Designing a minibinder for an archaeal VapC9 protein

The target is a VapC9 PIN-like domain-containing protein from Archaea.

Target sequence: MDLIIDACGWTAAVDASVNLDHALLPLVGRPTWLVPEGVREELSAIDLQRRGLLLALLDQRATVVEAPEAGLHPDDHIVDLAVQRRAATLTVDRGLKGRLIQAGCPVIEVVDGHRLRRIDP

Starting binder sequence: SREEAEDEGDEIVLAFIELVKAGRVDREVYEEFMRRIREVLPEGSPYRNFLEGPIEGIYEDYLEAQQ

Computed backbone of the complex, before any changes:
């Protein structure tokens, strides 16, 4: 199963010191990690304040997916990609989570500051 | 200190990534970097678990790409 990475989900997992590879295994297996172009741009701005570890890890593990059109909101790109690929999405954004569930796509979220939880439609 | 140990762990992972980019990784290098993480961060440390995963995952991806 593919996994889409949202900026807030990635940041939350890192801040919680979650071992994503181990925590994701029972939820989605060993996924192909997809990062929407706009999400990578957002993370790049955040990572300037940290030694670049966040982006370095992501670049080694994930495939960057170009937006289908200029100016597409990252949230819109995420929902579109999730439906297209039938992918799960790592996010903690309550609004995006609702949109994904309504679209029939699973969500992976960081809970209790240390764990991952899968939410199915 | 915890903060210093976490900073050192970050540097170890970043260094491992550079070796992967250069194609200079084998089992001995992988095991050495895992040992270095474990020497710096105590057993049971959530941050240790966080850093071990990427080294393992990146190494597994590297091996797959060699195929």
């Amino acid at each position: 199963m593919d996994l889409i990475i949202d900026a807030c989900g990635w940041t939350a997992a890192v801040d919680a010191s979650v071992n994503l590879d181990h925590a994701l295994l029972p939820l989605v297996g060993r996924p192909t990690w997809l990062v929407p172009e706009g999400v990578r741009e957002e993370l790049s701005a955040i990572d300037l304040q940290r030694r670049g570890l966040l982006l370095a890890l992501l670049d080694q593990r994930a495939t960057v997916v170009e937006a289908p059109e200029a100016g597409l909101h990252p949230d819109d790109h995420i929902v579109d990609l999730a439906v297209q690929r039938r992918a799960a999405t790592l996010t903690v954004d309550r609004g995006l989570k609702g949109r994904l569930i309504q679209a029939g796509c699973p969500v992976i979220e960081v809970v209790d500051g240390h764990r991952l939880r899968r939410i199915d439609p | 200190s915890r903060e210093e140990a976490e900073d050192e762990g970050d540097e170890i992972v970043l260094a491992f990534i550079e070796l992967v980019k250069a194609g200079r990784v084998d089992r001995e290098v992988y095991e050495e970097f895992m040992r270095r993480i474990r020497e710096v961060l105590p057993e049971g440390s959530p941050y240790r678990n966080f850093l071990e995963g990427p080294i393992e995952g990146i190494y597994e991806d590297y091996l797959e790409a060699q195929q």

All structures and binding outcomes here are computed by a model, and none is measured.

Is Glu11Arg in the binder a neutral substitution as far as binding goes? Yes, it is predicted to be about neutral, and the starting design remains the baseline, the best design so far. Glu11, in the binder's first helix, only grazes target Arg51, and the arginine that replaces it makes no lasting contact. There is apparently little to lose here, even when the charge is reversed.

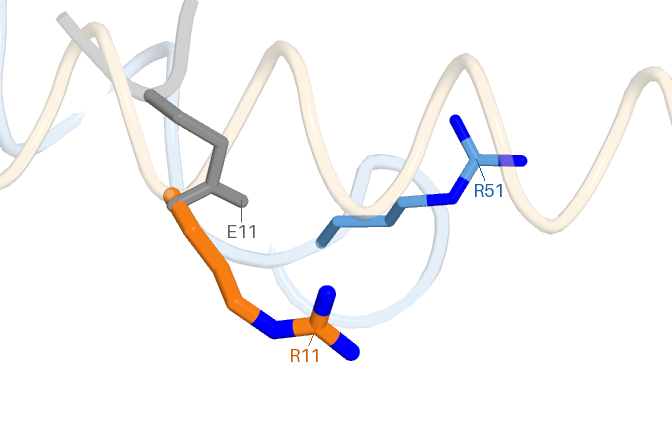
Glu11Arg near target Arg51, with the old side chain in gray, the new one in orange and target residues in blue. Only one of the repeated predictions is pictured each time, with dashes for its possible hydrogen bonds; some don't hold up in repeat predictions, and the text doesn't count them.

Does Asp7Gln raise, lower or preserve binding? It roughly preserves predicted binding, so the baseline stands. Asp7, also in the first helix, lies against target Arg51 and forms a salt bridge with it. Uncharged glutamine keeps the contact but loses the bridge. Binder Asp10 now pairs with Arg51, which may make up the difference.

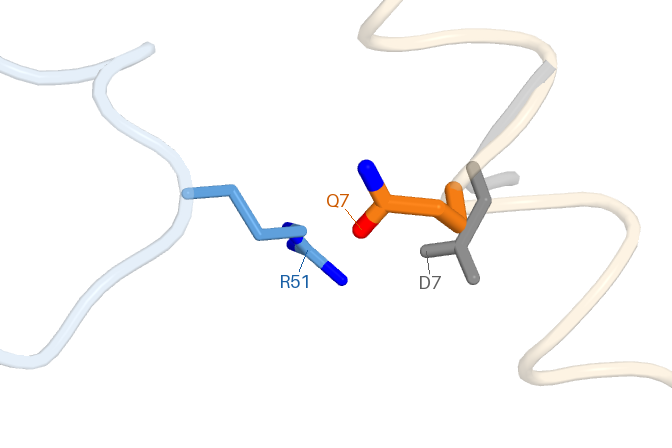
Asp7Gln beside target Arg51.

Would Glu11Asp be a gain or a loss? Neither, by prediction, and it is not kept. The shorter acid turns a glancing contact with target Arg51 into a salt bridge. That this brings no benefit suggests that another charge pair here is worth little, perhaps because water competes for both partners.

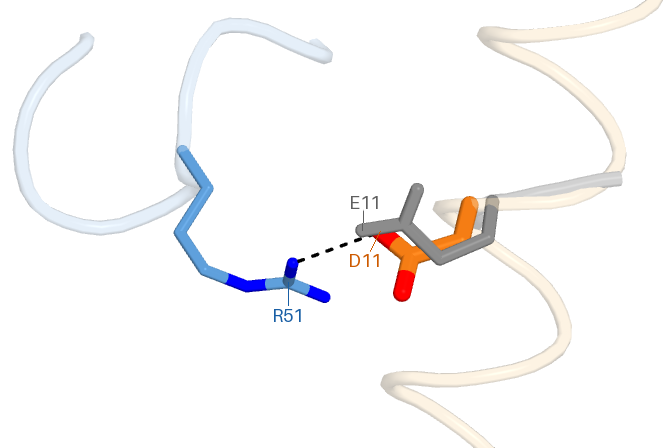
Glu11Asp beside target Arg51.

Were the binder to carry Asp10Ile, how would it fare against the baseline? It is predicted to bind better, and this mutant becomes the new baseline. Both side chains rest against target Leu53 from the first helix, but isoleucine offers the leucine a nonpolar surface where aspartate offers a charge, a likely reason for the gain.

The third helix also adjusts. Binder Tyr47 gains contact with target Val14, and binder Phe50 with target Trp10 and Leu54, while binder Asn49 loses a backbone hydrogen bond to target Asn19.

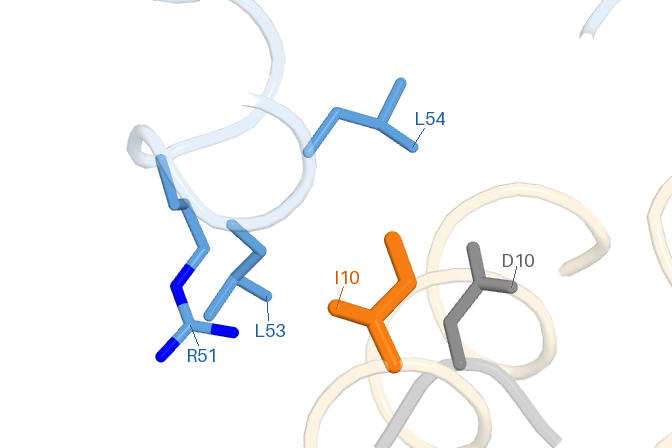
Asp10Ile with target Arg51, Leu53 and Leu54.

What is the expected effect of Glu18Arg? It is expected to diminish binding and is set aside. Neither glutamate nor arginine makes a stable contact with the target from this first-helix position, so the contacts do not explain the loss.

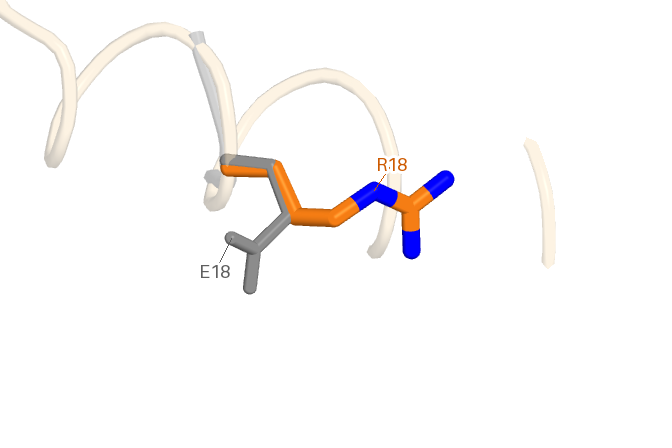
Glu18Arg, with the old binder laid onto the new pose and no target residue near enough to draw.

Is binding enhanced in the Phe50Met mutant? No, predicted binding is diminished, and phenylalanine stays. From the third helix, Phe50 nestles among target Trp10, Ala13, Val14, Ser17, Leu54 and Leu57, a largely nonpolar patch. With methionine, the model cannot place the binder reliably. Methionine is hydrophobic too, but its flexible chain probably fills this space less well than a broad, rigid ring.

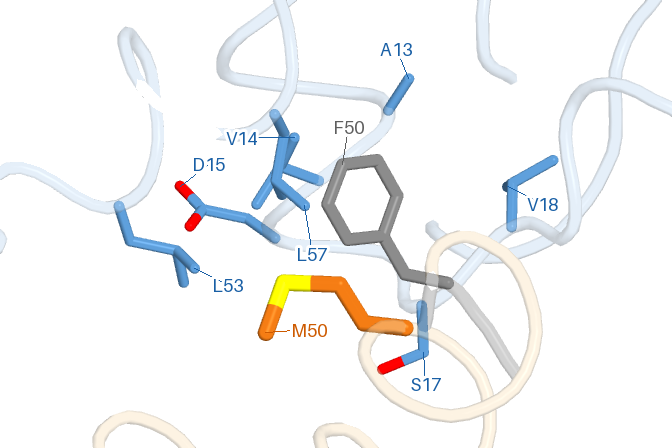
Phe50Met with target Ala13, Val14, Ser17, Val18, Leu53 and Leu57.

Is Glu18Lys a neutral change? No, it is predicted to be detrimental and is not kept. Lysine makes no lasting contact with the target either, and binder Tyr47 loses touch with target Val14. Since both positive replacements do worse, the acid may help indirectly, by stabilizing the binder or complementing the target's arginines from a distance.

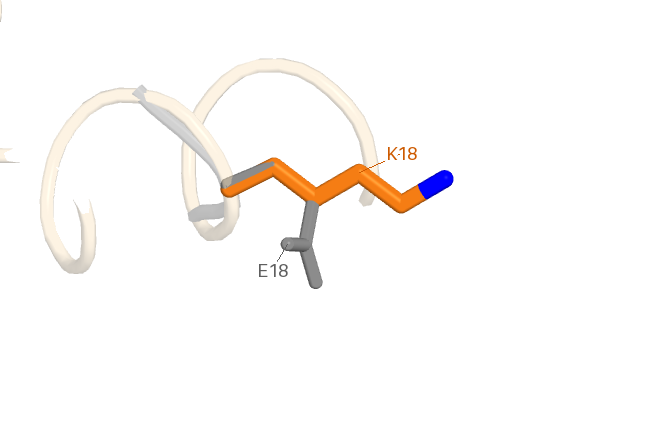
Glu18Lys, with the old binder laid onto the new pose and no target residue near enough to draw.

Does Arg48Leu raise, lower or preserve binding? It lowers predicted binding, leaving the baseline unchanged. Arg48, early in the third helix, has no persistent target contact in this baseline, yet with leucine the binder's placement becomes uncertain. No lost contact accounts for this, though arginine may support the binder's local structure.

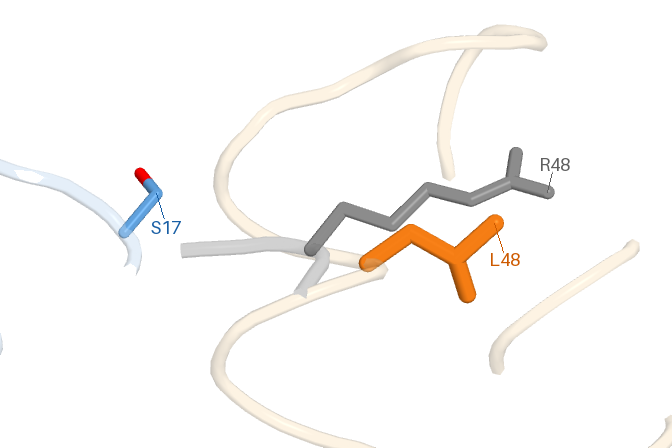
Arg48Leu near target Ser17.

Would Tyr47Gln be a gain or a loss? It is a predicted loss and is dropped. Tyr47, at the start of the third helix, leans on target Val14 and Arg50 and hydrogen-bonds to that arginine. The mutant yields no dependable model of the complex. Glutamine can form hydrogen bonds, but it lacks tyrosine's reach and flat ring, either of which may matter here.

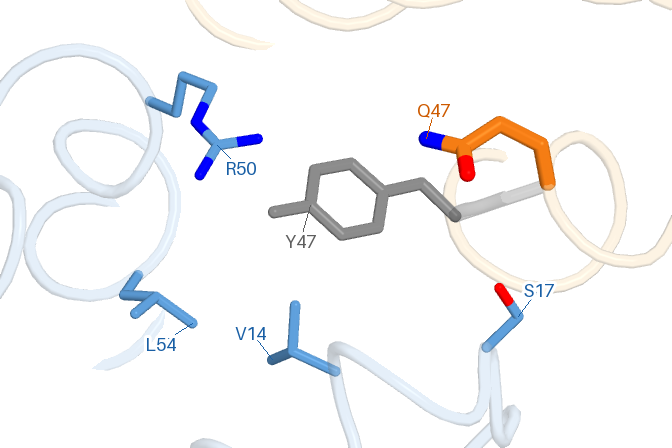
Tyr47Gln with target Val14, Ser17, Arg50 and Leu54.

How would a binder carrying Phe50Asp fare? It is predicted to do far worse than the baseline and is discarded. A small, charged group replaces the ring that meets the nonpolar patch around target Trp10, Val14 and Leu57, and the model settles on no trustworthy arrangement. Losing that packing and having to strip water from a charge would plausibly make this costlier than methionine.

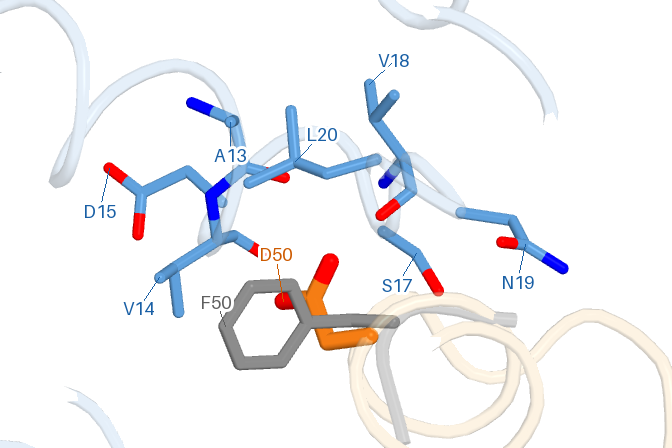
Phe50Asp laid onto the earlier design's pose, with target Ala13, Val14, Asp15, Ser17, Val18, Asn19 and Leu20.

What effect is expected from Tyr47Phe? Binding is expected to weaken, so tyrosine stays. Phenylalanine keeps the ring but lacks the hydroxyl, and the binding mode again becomes uncertain. The hydrogen bond to target Arg50 may be what is missed. Taken with the glutamine result, this suggests that the baseline benefits from the ring and hydroxyl together.

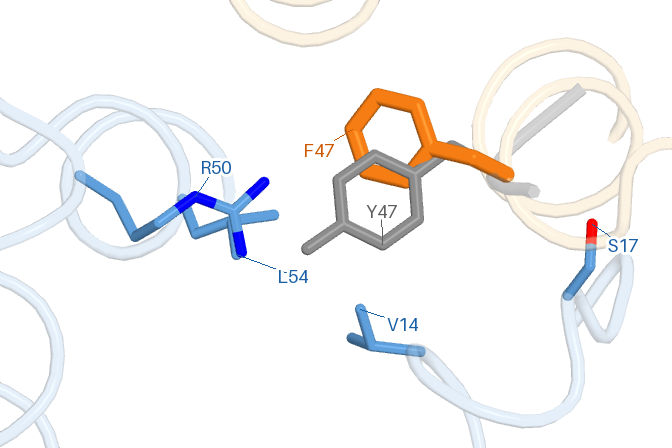
Tyr47Phe laid onto the earlier design's pose, with target Val14, Ser17, Arg50 and Leu54.

Does Phe50Leu enhance binding? No, it diminishes predicted binding and is not carried forward. Leucine suits the nonpolar character of target Val14, Leu54 and Leu57, but is smaller than phenylalanine and not flat, and the model cannot position this mutant with confidence. As with methionine, hydrophobicity alone seems insufficient, which points to the ring's size and shape.

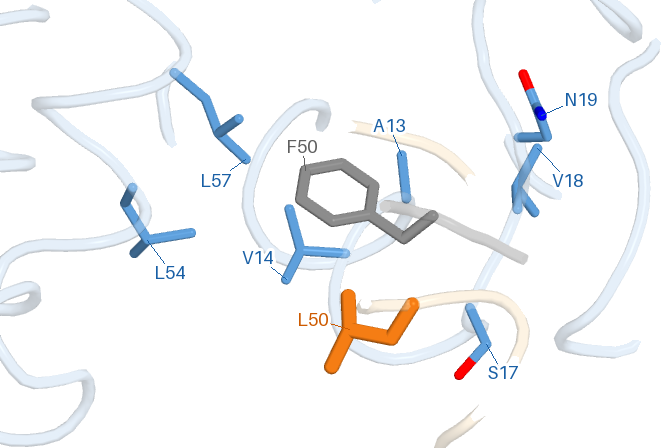
Phe50Leu with target Ala13, Val14, Ser17, Val18, Asn19, Leu54 and Leu57.

Is Pro54Ser neutral for binding? No, it is predicted to be strongly beneficial, and it joins Asp10Ile in a new baseline. Pro54, within the third helix, only brushes target Asp21 and Arg61, whereas serine sits against target Leu57. Proline cannot donate the backbone hydrogen bond that a helix normally uses, so removing it may let this helix settle more favorably on the target.

The effects spread beyond the substitution. Binder Phe50 gains a backbone hydrogen bond to target Ser17 and contact with target Val18, and binder Asp7 comes to rest on target Arg51. Meanwhile, binder Ile17 leaves target Gln60, and binder Tyr47 gives up both its packing and its hydrogen bond with target Arg50, so that bond is evidently dispensable in this arrangement.

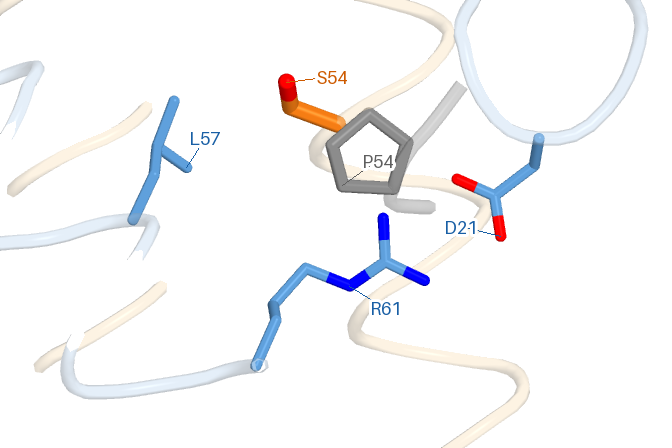
Pro54Ser with target Asp21, Leu57 and Arg61.

Does Arg48Lys raise, lower or preserve binding? It is predicted to lower it, so arginine stays. In the current baseline, binder Arg48 makes a backbone hydrogen bond to target Ser17, and lysine retains both that bond and the positive charge. The contacts leave the loss unexplained. With leucine also doing worse earlier, something particular to arginine appears to matter.

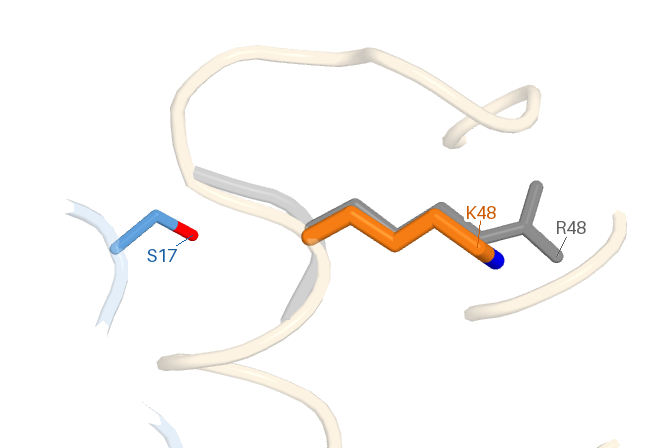
Arg48Lys beside target Ser17.

Would Val13Ala be a gain or a loss? It is a large predicted loss and is not kept. Val13, a turn along the first helix from Ile10, presses against target Leu53, which alanine hardly reaches. Binder Ile17 regains contact with target Gln60, but that does not compensate. Removing valine's two methyl groups probably leaves a gap in the hydrophobic packing around Leu53.

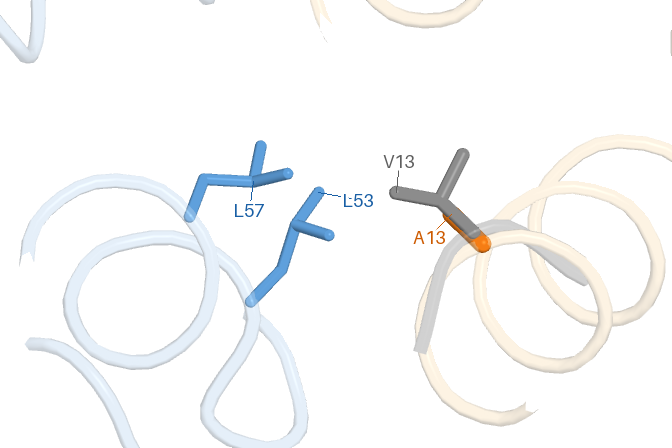
Val13Ala with target Leu53 and Leu57.

Were the binder to carry Met34Glu, how would it fare? It is predicted to be on par with the baseline, which stays in place. Position 34 is in the second helix, and neither side chain engages the target, which probably explains why the new charge is tolerated. Binder Ile17 touches target Gln60 in this mutant too, without evident benefit.

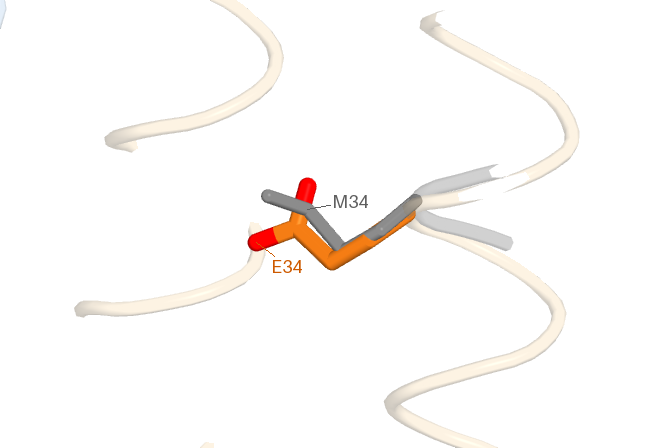
Met34Glu, with no target residue near enough to draw.

What is the expected effect of Asn49Ser? It is expected to diminish binding sharply and is set aside. Asn49, next to Phe50 in the third helix, makes a backbone hydrogen bond to target Ser17. Serine loses it and only skims target Asn19, while binder Glu11 loses the salt bridge it makes with target Arg51 in this baseline. Given the earlier tolerance at position 11, the likelier cause is disruption around Ser17, where asparagine may help hold the binder's backbone in position.

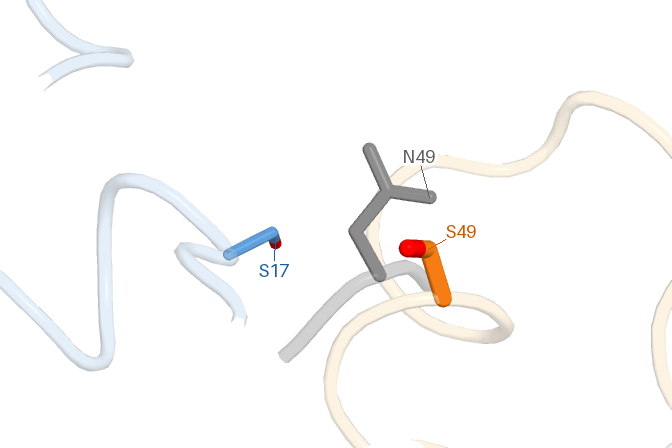
Asn49Ser beside target Ser17.

The best design overall carries Asp10Ile and Pro54Ser. It is predicted to bind far better than the starting design, and its interface is modelled with confidence.

Final binder sequence: SREEAEDEGIEIVLAFIELVKAGRVDREVYEEFMRRIREVLPEGSPYRNFLEGSIEGIYEDYLEAQQ

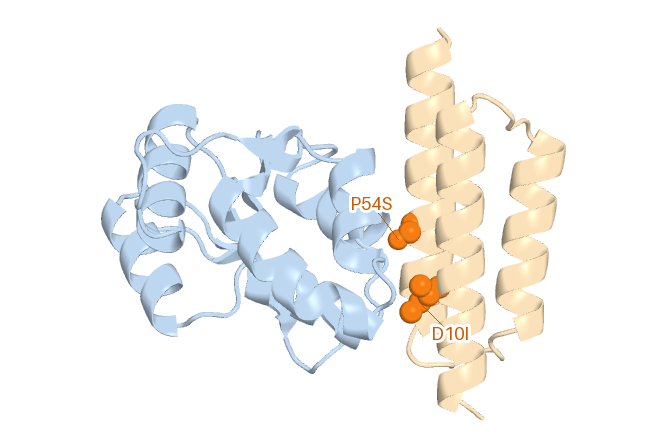
The final complex, with the target in pale blue, the binder in pale orange and the side chains that differ from the start as orange spheres.

What does this target want from a binder? The predictions favor close hydrophobic packing in two places. Around target Leu53, they favor isoleucine over aspartate at binder position 10, and valine over the smaller alanine at 13. Binder Leu14 shares this patch, and Ile17 extends it to target Ala56 and Leu57, though neither is tested. Against target Trp10, Val14, Val18 and Leu57, they favor phenylalanine at binder position 50 over aliphatic side chains and especially over an acid.

They also favor keeping the start of the third helix intact. There, binder residues Pro46 through Phe50 form backbone hydrogen bonds with target Ser17, and every replacement tried for Tyr47, Arg48 or Asn49 does worse, even the conservative ones. Further along, serine at 54 is much preferred to proline.

Charge pairing with target Arg51 looks more forgiving, since the substitutions at binder positions 7 and 11 change little. The untested end of the third helix adds other contacts: binder Glu56 hydrogen-bonds to target His22, Ile58 lies against target Gln60 and Arg61, Asp61 pairs with target Arg61, and Glu60 and Glu64 pair with target Arg30, although Glu60 also sits near the like-charged target Asp21.

The predictions argue against shrinking the hydrophobic anchors, putting charge against the nonpolar patches, leaving a proline at binder position 54, or making position 18 positive, even though it has no stable contact with the target.